# Changing a helical minibinder against an Enterobacteriaceae hemagglutinin

The target was a hemagglutinin from Enterobacteriaceae, possibly a single domain of it: MDKQLQRVKELHSLFDKSNKINHLTIDGRRIEPGSESNRYGTAKVFNSQKLTDKQIHNYAQELAGKNKLKQVSPGVFNAKLGDGSSITLRDVSSSKKVTGARWTVDVRGNPDLKNMAMKYSSVEIKFK

The starting design was a minibinder of 63 residues: EEEQIRMLQEVLQDMNERFRRDQAQAQQQGQNQGQQDQLRDQARDIALLRQRLLAELRRRRQQ

Folding the sequences together gives this model.
């Protein structure tokens, strides 16, 4: 299975309220959700303190598939995908004091996530 | 450096477009506290990234 497809399916399960999968698996490590996820369900926070920055960057690159994450600013990377969607990896977040997140991954405009029970066209994965 | 400025501007434009879409949808559906919190966080994140853009533009004018 294509790793990008595996990661998108994983996100679909995480953000689909009818599914029971609540964790990520990164390099064989089960990463549990934190309590800091937002009430609307569009941002999920993970207890990923044991992951390196490189592992988190690689996670974002896997979501982007063949489209390389390019640095657009210190601490901000972006990839534009062929389906018109975007992946942003950033170390800046307005919620950082509440969540403790080192990195936020924005998944904007992904068609597989757009039509789920969520009202918005983007989701966020935050890594403590 | 100039390519990075253009790419950051494109990210900001994309984020603003989606924020406006999400804001319009929330107004049409009647806002709840969770939606308001989400919209506020989107706006603040855009502002943080815009400040990085402005800082880089200021740095280039001082060279």
């Amino acid at each position: 299975m294509d790793k990008q497809l595996q990661r998108v399916k994983e996100l679909h399960s995480l953000f689909d309220k009818s599914n029971k999968i609540n964790h990520l698996t990164i390099d064989g490590r089960r990463i549990e959700p934190g309590s800091e996820s937002n009430r609307y369900g569009t941002a999920k926070v993970f207890n990923s303190q044991k992951l390196t920055d490189k592992q988190i960057h690689n996670y974002a690159q896997e979501l982007a598939g063949k489209n390389k994450l390019k640095q657009v600013s210190p601490g901000v990377f972006n990839a534009k995908l062929g389906d018109g969607s975007s992946i942003t990896l950033r170390d800046v977040s307005s919620s950082k004091k509440v969540t403790g997140a080192r990195w936020t991954v924005d998944v904007r405009g992904n068609p597989d996530l757009k039509n789920m029970a969520m009202k918005y066209s983007s989701v966020e994965i935050k890594f403590k | 450096e100039e390519e990075q400025i253009r790419m950051l501007q494109e990210v900001l434009q994309d984020m603003n477009e989606r924020f406006r879409r999400d804001q319009a949808q929330a107004q049409q559906q009647g806002q709840n506290q969770g939606q308001q919190d989400q919209l506020r966080d989107q706006a603040r994140d855009i502002a943080l990234l815009r400040q990085r853009l402005l800082a880089e533009l200021r740095r280039r004018r001082q060279q």

Structures and outcomes alike came from computer prediction, not from laboratory measurement.

The site consisted of target strands and neighboring loops, with two binder helices lying against them. On the first helix, Gln4, Met7 and Leu8 gathered around the target's Val72, Val11 met its Asn78, and Asp14 formed a salt bridge with its Arg108. The second helix ran from the target's loop at Arg39 and Tyr40, past its Arg90 and Ser94, to its Pro74 and Val76. Each candidate was made from the best design so far, the incumbent, and compared with it.

1. The first candidate changed Val11 to Ala on the first helix, where the valine had rested against the target's Asn78. It was a far poorer predicted binder, and the starting design stayed. No reliable bound arrangement emerged, so there were no new contacts to inspect. Alanine lacks valine's branching methyl groups, which suggested that their bulk helped seat the helix.

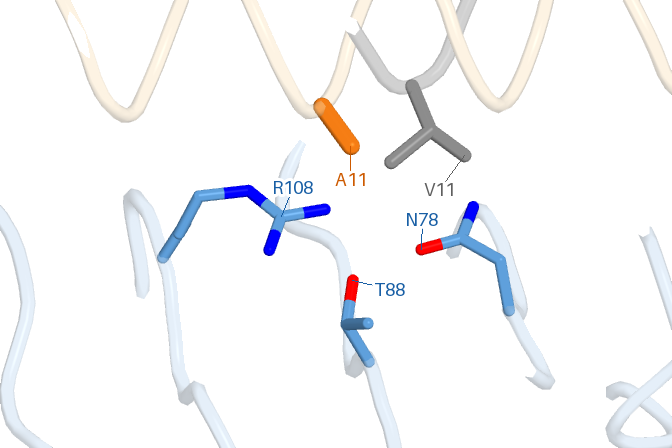
Val11 to Ala, with the old side chain in gray, the new one in orange, and the target's Asn78, Thr88 and Arg108 in blue. Dashes in these pictures mark polar contacts in a single prediction; some don't hold up in repeat predictions, and the text doesn't count them.

2. Next came Leu8 to Arg with Asp45 to Glu. Leu8 had touched the target's Val72, while Asp45, on the second helix, had a salt bridge to the target's Arg90 and hydrogen bonds to its Ser94. The pair was predicted to impair binding severely and was dropped. The binder could not be placed with confidence. A charge beside a hydrophobic valine, or a longer acid in a close polar network, could have been responsible.

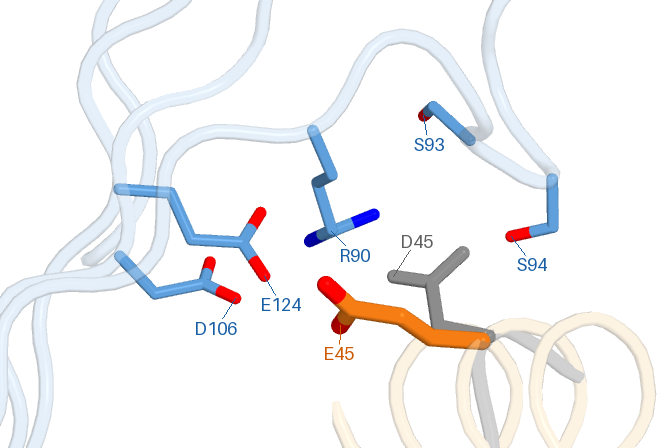
Asp45 to Glu, laid onto the incumbent's pose, near the target's Arg90, Ser94 and Glu124.

3. This candidate combined Met15 to Ser with Asp45 to Ile. The methionine had lain against the target's Arg108, and the aspartate had linked its Arg90 and Ser94. The result was a much poorer predicted binder, and the incumbent stood. Again there was no trustworthy placement. Isoleucine's side chain offers neither charge nor hydrogen bonds, a plausible cause, though the serine's share was unknown.

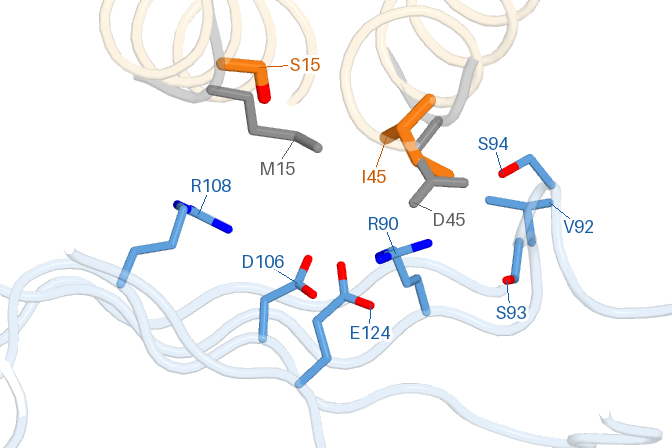
Asp45 to Ile and Met15 to Ser, laid onto the incumbent's pose, with the target's Arg90, Ser94 and Arg108.

4. Asp22 to Tyr and Asp41 to Leu replaced an acid on each helix. These had only grazed the target's Ser121 and Ser94, respectively. The changes were predicted to impair binding and were not kept. Tyrosine merely brushed the target's Ser122, and leucine its Ser94, but the binder shifted. Its Arg18 gained salt bridges to the target's Asp106 and Glu124, while its Met15, Gln33 and Gln35 lost interactions with the target's Arg108, Arg39 and Tyr40. The move apparently cost more than it returned.

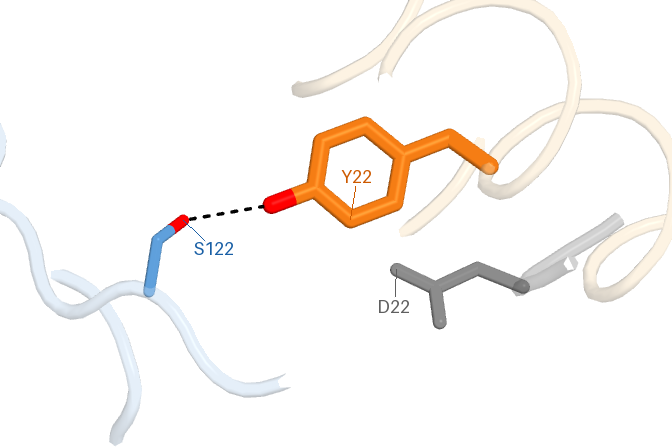
Asp22 to Tyr beside the target's Ser122, with the old binder laid onto the new pose.

5. Gly34 to Asp added a side chain early in the second helix, where glycine had scarcely reached the target's Arg39 and Tyr40. This was a better predicted binder and became the incumbent. Aspartate settled against both loop residues. Elsewhere, the binder's Gln33 left the target's Arg39, and its Gln4 gained a hydrogen bond to the target's Gln71 backbone. Fuller contact with the loop probably helped, perhaps along with an acid near arginine, although no salt bridge appeared.

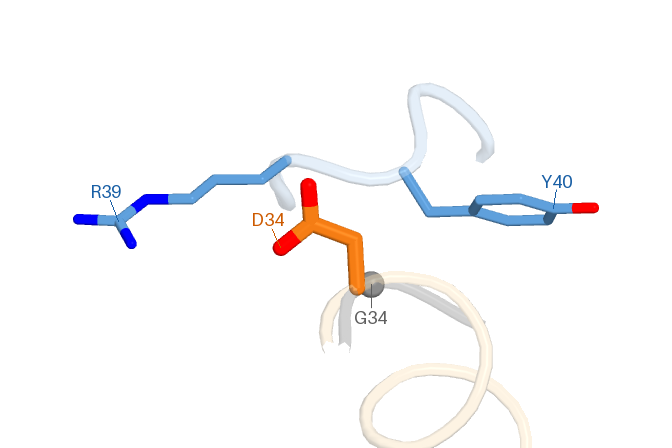
Gly34 to Asp, with the target's Arg39 and Tyr40.

6. Glu3 to Thr was paired with Arg52 to Lys. Glu3 had no lasting target contact; Arg52, on the second helix, had a hydrogen bond to the target's Pro74 backbone and a salt bridge to its Asp91. Together they were predicted to improve binding, and both were carried forward. Thr3 stayed out of contact. Lys52 gave up the salt bridge, kept the hydrogen bond, and lay against the target's Val76 and Val92. Its flexible hydrocarbon stem may have suited those valines, but a contribution from Thr3 could not be excluded.

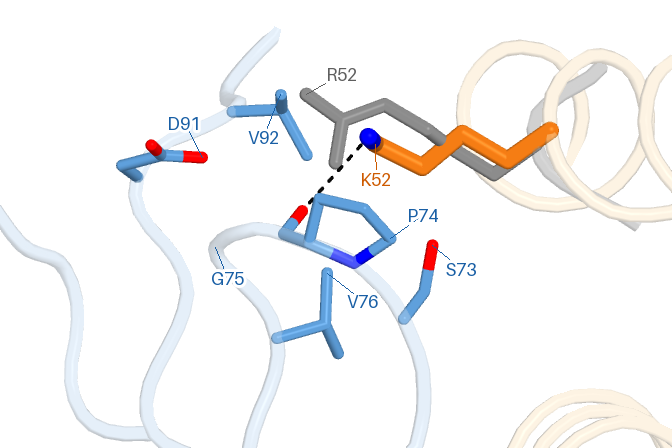
Arg52 to Lys among the target's Pro74, Val76, Asp91 and Val92.

7. Arg44 to Gly and Glu56 to Gln both fell on the second helix. The arginine had leaned on the target's Ser94, and the glutamate had no regular partner. A better predicted binder resulted, and it took over as incumbent. Gly44 hardly met the target, but Gln56 touched and hydrogen-bonded to the target's Ser73. The binder's Asp41 backbone also bonded to the target's Ser94, and its Leu48 reached the target's Val92. The new amide contact, more room for the loop, or both could have explained the gain.

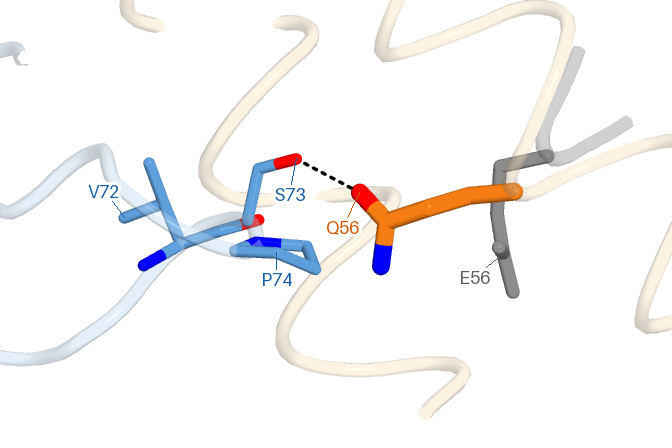
Glu56 to Gln, with the target's Val72, Ser73 and Pro74.

8. The next changes were Asp34 to Met and Leu48 to Trp. Asp34 had sat against the target's Arg39 and Tyr40, and Leu48 along its Val92, Ser93 and Ser94. This candidate was a far poorer predicted binder and was set aside. Methionine kept the loop contacts and added the target's Asn38, whereas tryptophan lost Ser94. The binder's Gln35 also lost its hydrogen bond to the target's Tyr40. The large ring may have fitted badly, or the charge at position 34 may have mattered.

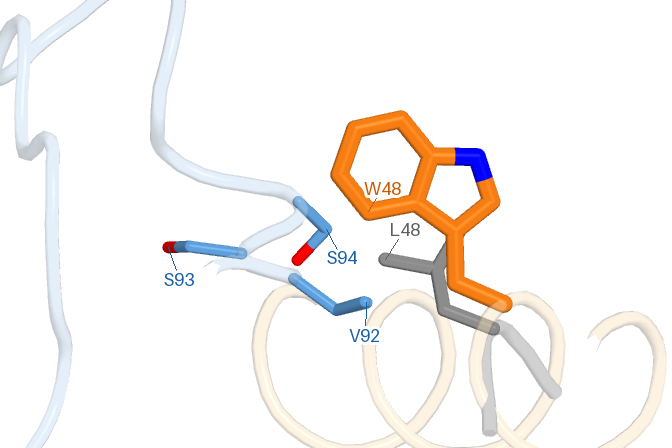
Leu48 to Trp beside the target's Val92, Ser93 and Ser94.

9. Gln9 to Arg altered a first-helix residue with no persistent target contact. Predicted binding was essentially unchanged, and the incumbent remained. Arginine found no partner either, so the added charge presumably sat too far from the target to matter.

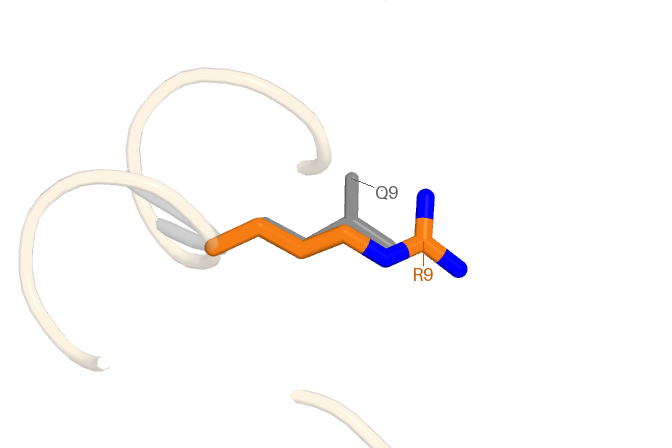
Gln9 to Arg, with no target residue near enough to be drawn.

10. Arg18 to Phe was tried with Asp45 to Glu. Arg18, on the first helix, had touched the target's Arg108 despite their like charges, and Asp45 had held the target's Arg90 and Ser94. The combination was predicted to impair binding greatly and was discarded. Phenylalanine met the target's Arg108, Gly109 and Ser121, and glutamate preserved the salt bridge and hydrogen bonds, so the local contacts did not explain the loss. Farther off, the binder's Gln4 and Gln35 lost hydrogen bonds to the target's Gln71 and Tyr40. Possibly the longer acid kept its partners at the expense of the wider fit, though phenylalanine could also have contributed.

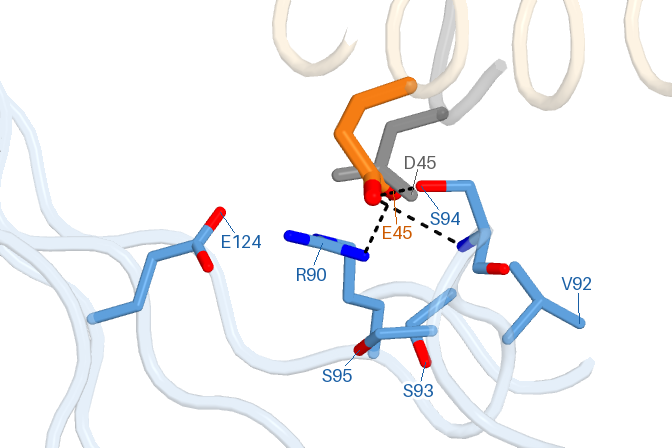
Asp45 to Glu, with the target's Arg90, Ser93, Ser94 and Glu124.

11. Arg18 to Lys came with Leu49 to Met, at positions that had contacted the target's Arg108 and Val76, respectively. This was about as good a predicted binder as the incumbent, which stayed. Both new residues kept those partners, and lysine added a hydrogen bond to the target's Ser122. The binder's Asp14 gained a salt bridge to the target's Lys80, while its Met15 left the target's Arg108. Preserving charge at one position and hydrophobicity at the other probably made these easy exchanges.

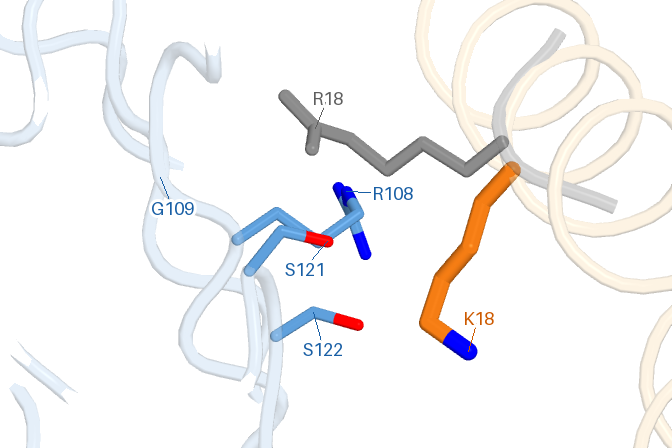
Arg18 to Lys near the target's Arg108, Ser121 and Ser122.

12. Gln38 to Asp changed a second-helix residue that, in the incumbent, rested on the target's Tyr40. Predicted binding held level, and the change was not adopted. Aspartate kept that contact and hydrogen-bonded to the target's Thr42. The bond may only have repaid the cost of taking polar groups away from water.

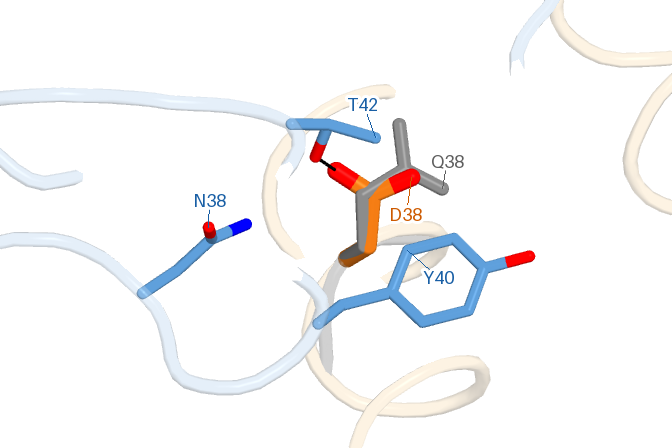
Gln38 to Asp, with the target's Asn38, Tyr40 and Thr42.

13. Gln38 to Ser put a smaller residue at the same contact with the target's Tyr40. It was predicted neither to improve nor to impair binding appreciably, so glutamine stayed. Serine still touched the tyrosine, suggesting that a long side chain was unnecessary here. The binder's Met15 again parted from the target's Arg108, and its Asp14 again paired with the target's Lys80.

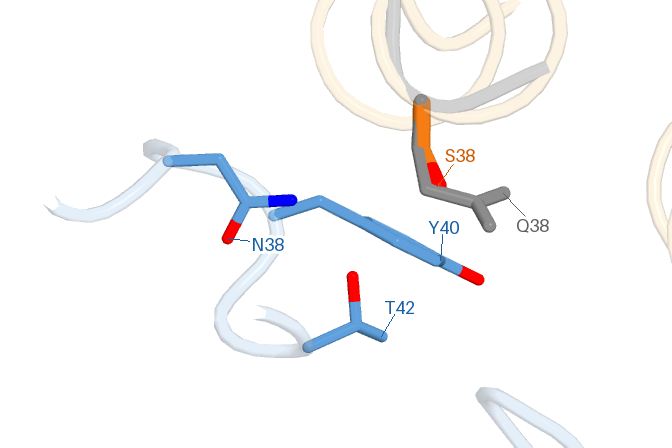
Gln38 to Ser beside the target's Asn38, Tyr40 and Thr42.

14. Asp41 to Tyr and Asp45 to Ser lay a helical turn apart. Asp41 had bonded through its backbone to the target's Ser94, and Asp45 had engaged both that serine and the target's Arg90. The candidate was a poorer predicted binder and went no further. Tyrosine retained the backbone bond and lay against the target's Ser94 and Ser95. Ser45 hydrogen-bonded to Arg90, but the salt bridge and that position's bonds to Ser94 were gone. Their loss seemed the likelier cause, although the changes were not separated.

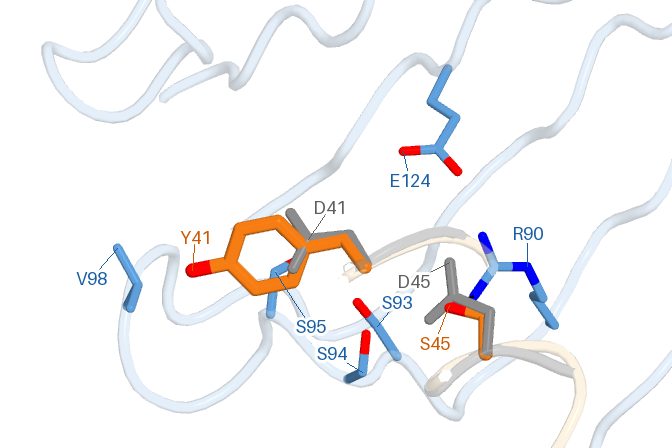
Asp45 to Ser and Asp41 to Tyr, with the target's Arg90, Ser94 and Ser95.

15. Arg18 to Gln accompanied Leu48 to Thr. The arginine had adjoined the target's Arg108, and the leucine had spanned its Val92 to Ser94. Predicted binding came out much the same, leaving the incumbent in place. Glutamine hydrogen-bonded to the target's Ser121 and touched its Ser122, while threonine kept only Val92. Relief of charge repulsion may have offset the reduced packing, or neither change may have mattered much.

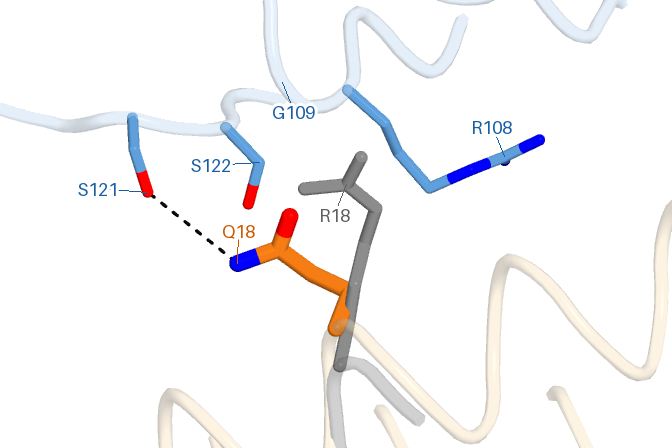
Arg18 to Gln, with the target's Arg108, Ser121 and Ser122.

16. Gln38 to His placed a ring where glutamine had met the target's Tyr40. It gave a comparable predicted binder and was not retained. Histidine touched the target's Tyr40 and Thr42 and hydrogen-bonded to the latter. As with aspartate and serine, this position seemed to accept a different polar side chain without rewarding it.

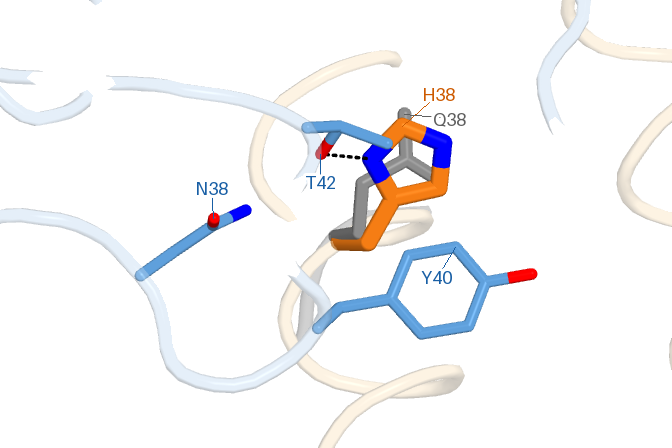
Gln38 to His near the target's Asn38, Tyr40 and Thr42.

The best design overall was candidate 7, which carried Glu3 to Thr, Gly34 to Asp, Arg44 to Gly, Arg52 to Lys and Glu56 to Gln. It was a far better predicted binder than the starting design, with a confidently modelled interface.

Its sequence was: EETQIRMLQEVLQDMNERFRRDQAQAQQQGQNQDQQDQLRDQAGDIALLRQKLLAQLRRRRQQ

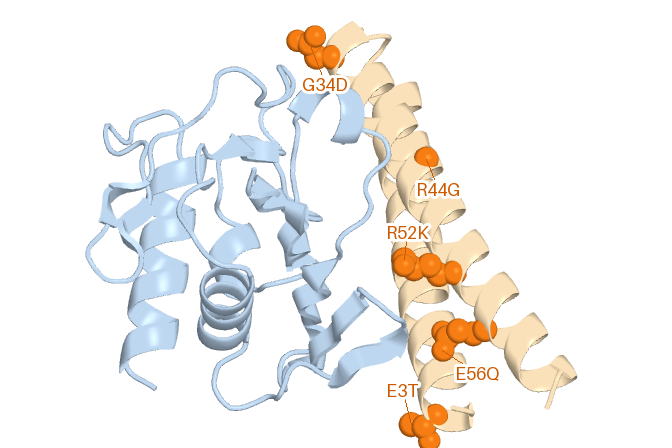
The whole final complex, with the target in pale blue, the binder in pale orange, and side chains that differ from the start as orange spheres.

So what did this target want from a binder? On the first helix, the predictions favored hydrophobic Met7 and Leu8 around the target's Val72, and Val11 against its Asn78, although only Val11 was tested alone. On the second, they favored a short acid, Asp45, joining the target's Arg90 and Ser94. Every candidate that replaced it fared worse, even with glutamate, but each also carried another change.

The clearest single gain was Asp34 against the target's Arg39 and Tyr40. Next to it, the binder's Gln35 hydrogen-bonded to that tyrosine, a bond that several poorer candidates lost. The predictions also favored Lys52 by the target's Pro74, Val76 and Val92, and Gln56 at its Ser73, each as half of a pair of changes. Binder positions 18 and 38 tolerated several polar residues, and extra hydrogen bonds there brought no evident benefit.

The predictions argued against shrinking Val11 or replacing Asp45. Less certainly, because the changes came in pairs, they argued against arginine at position 8, tryptophan at 48 with methionine at 34, and tyrosine at 22 with leucine at 41.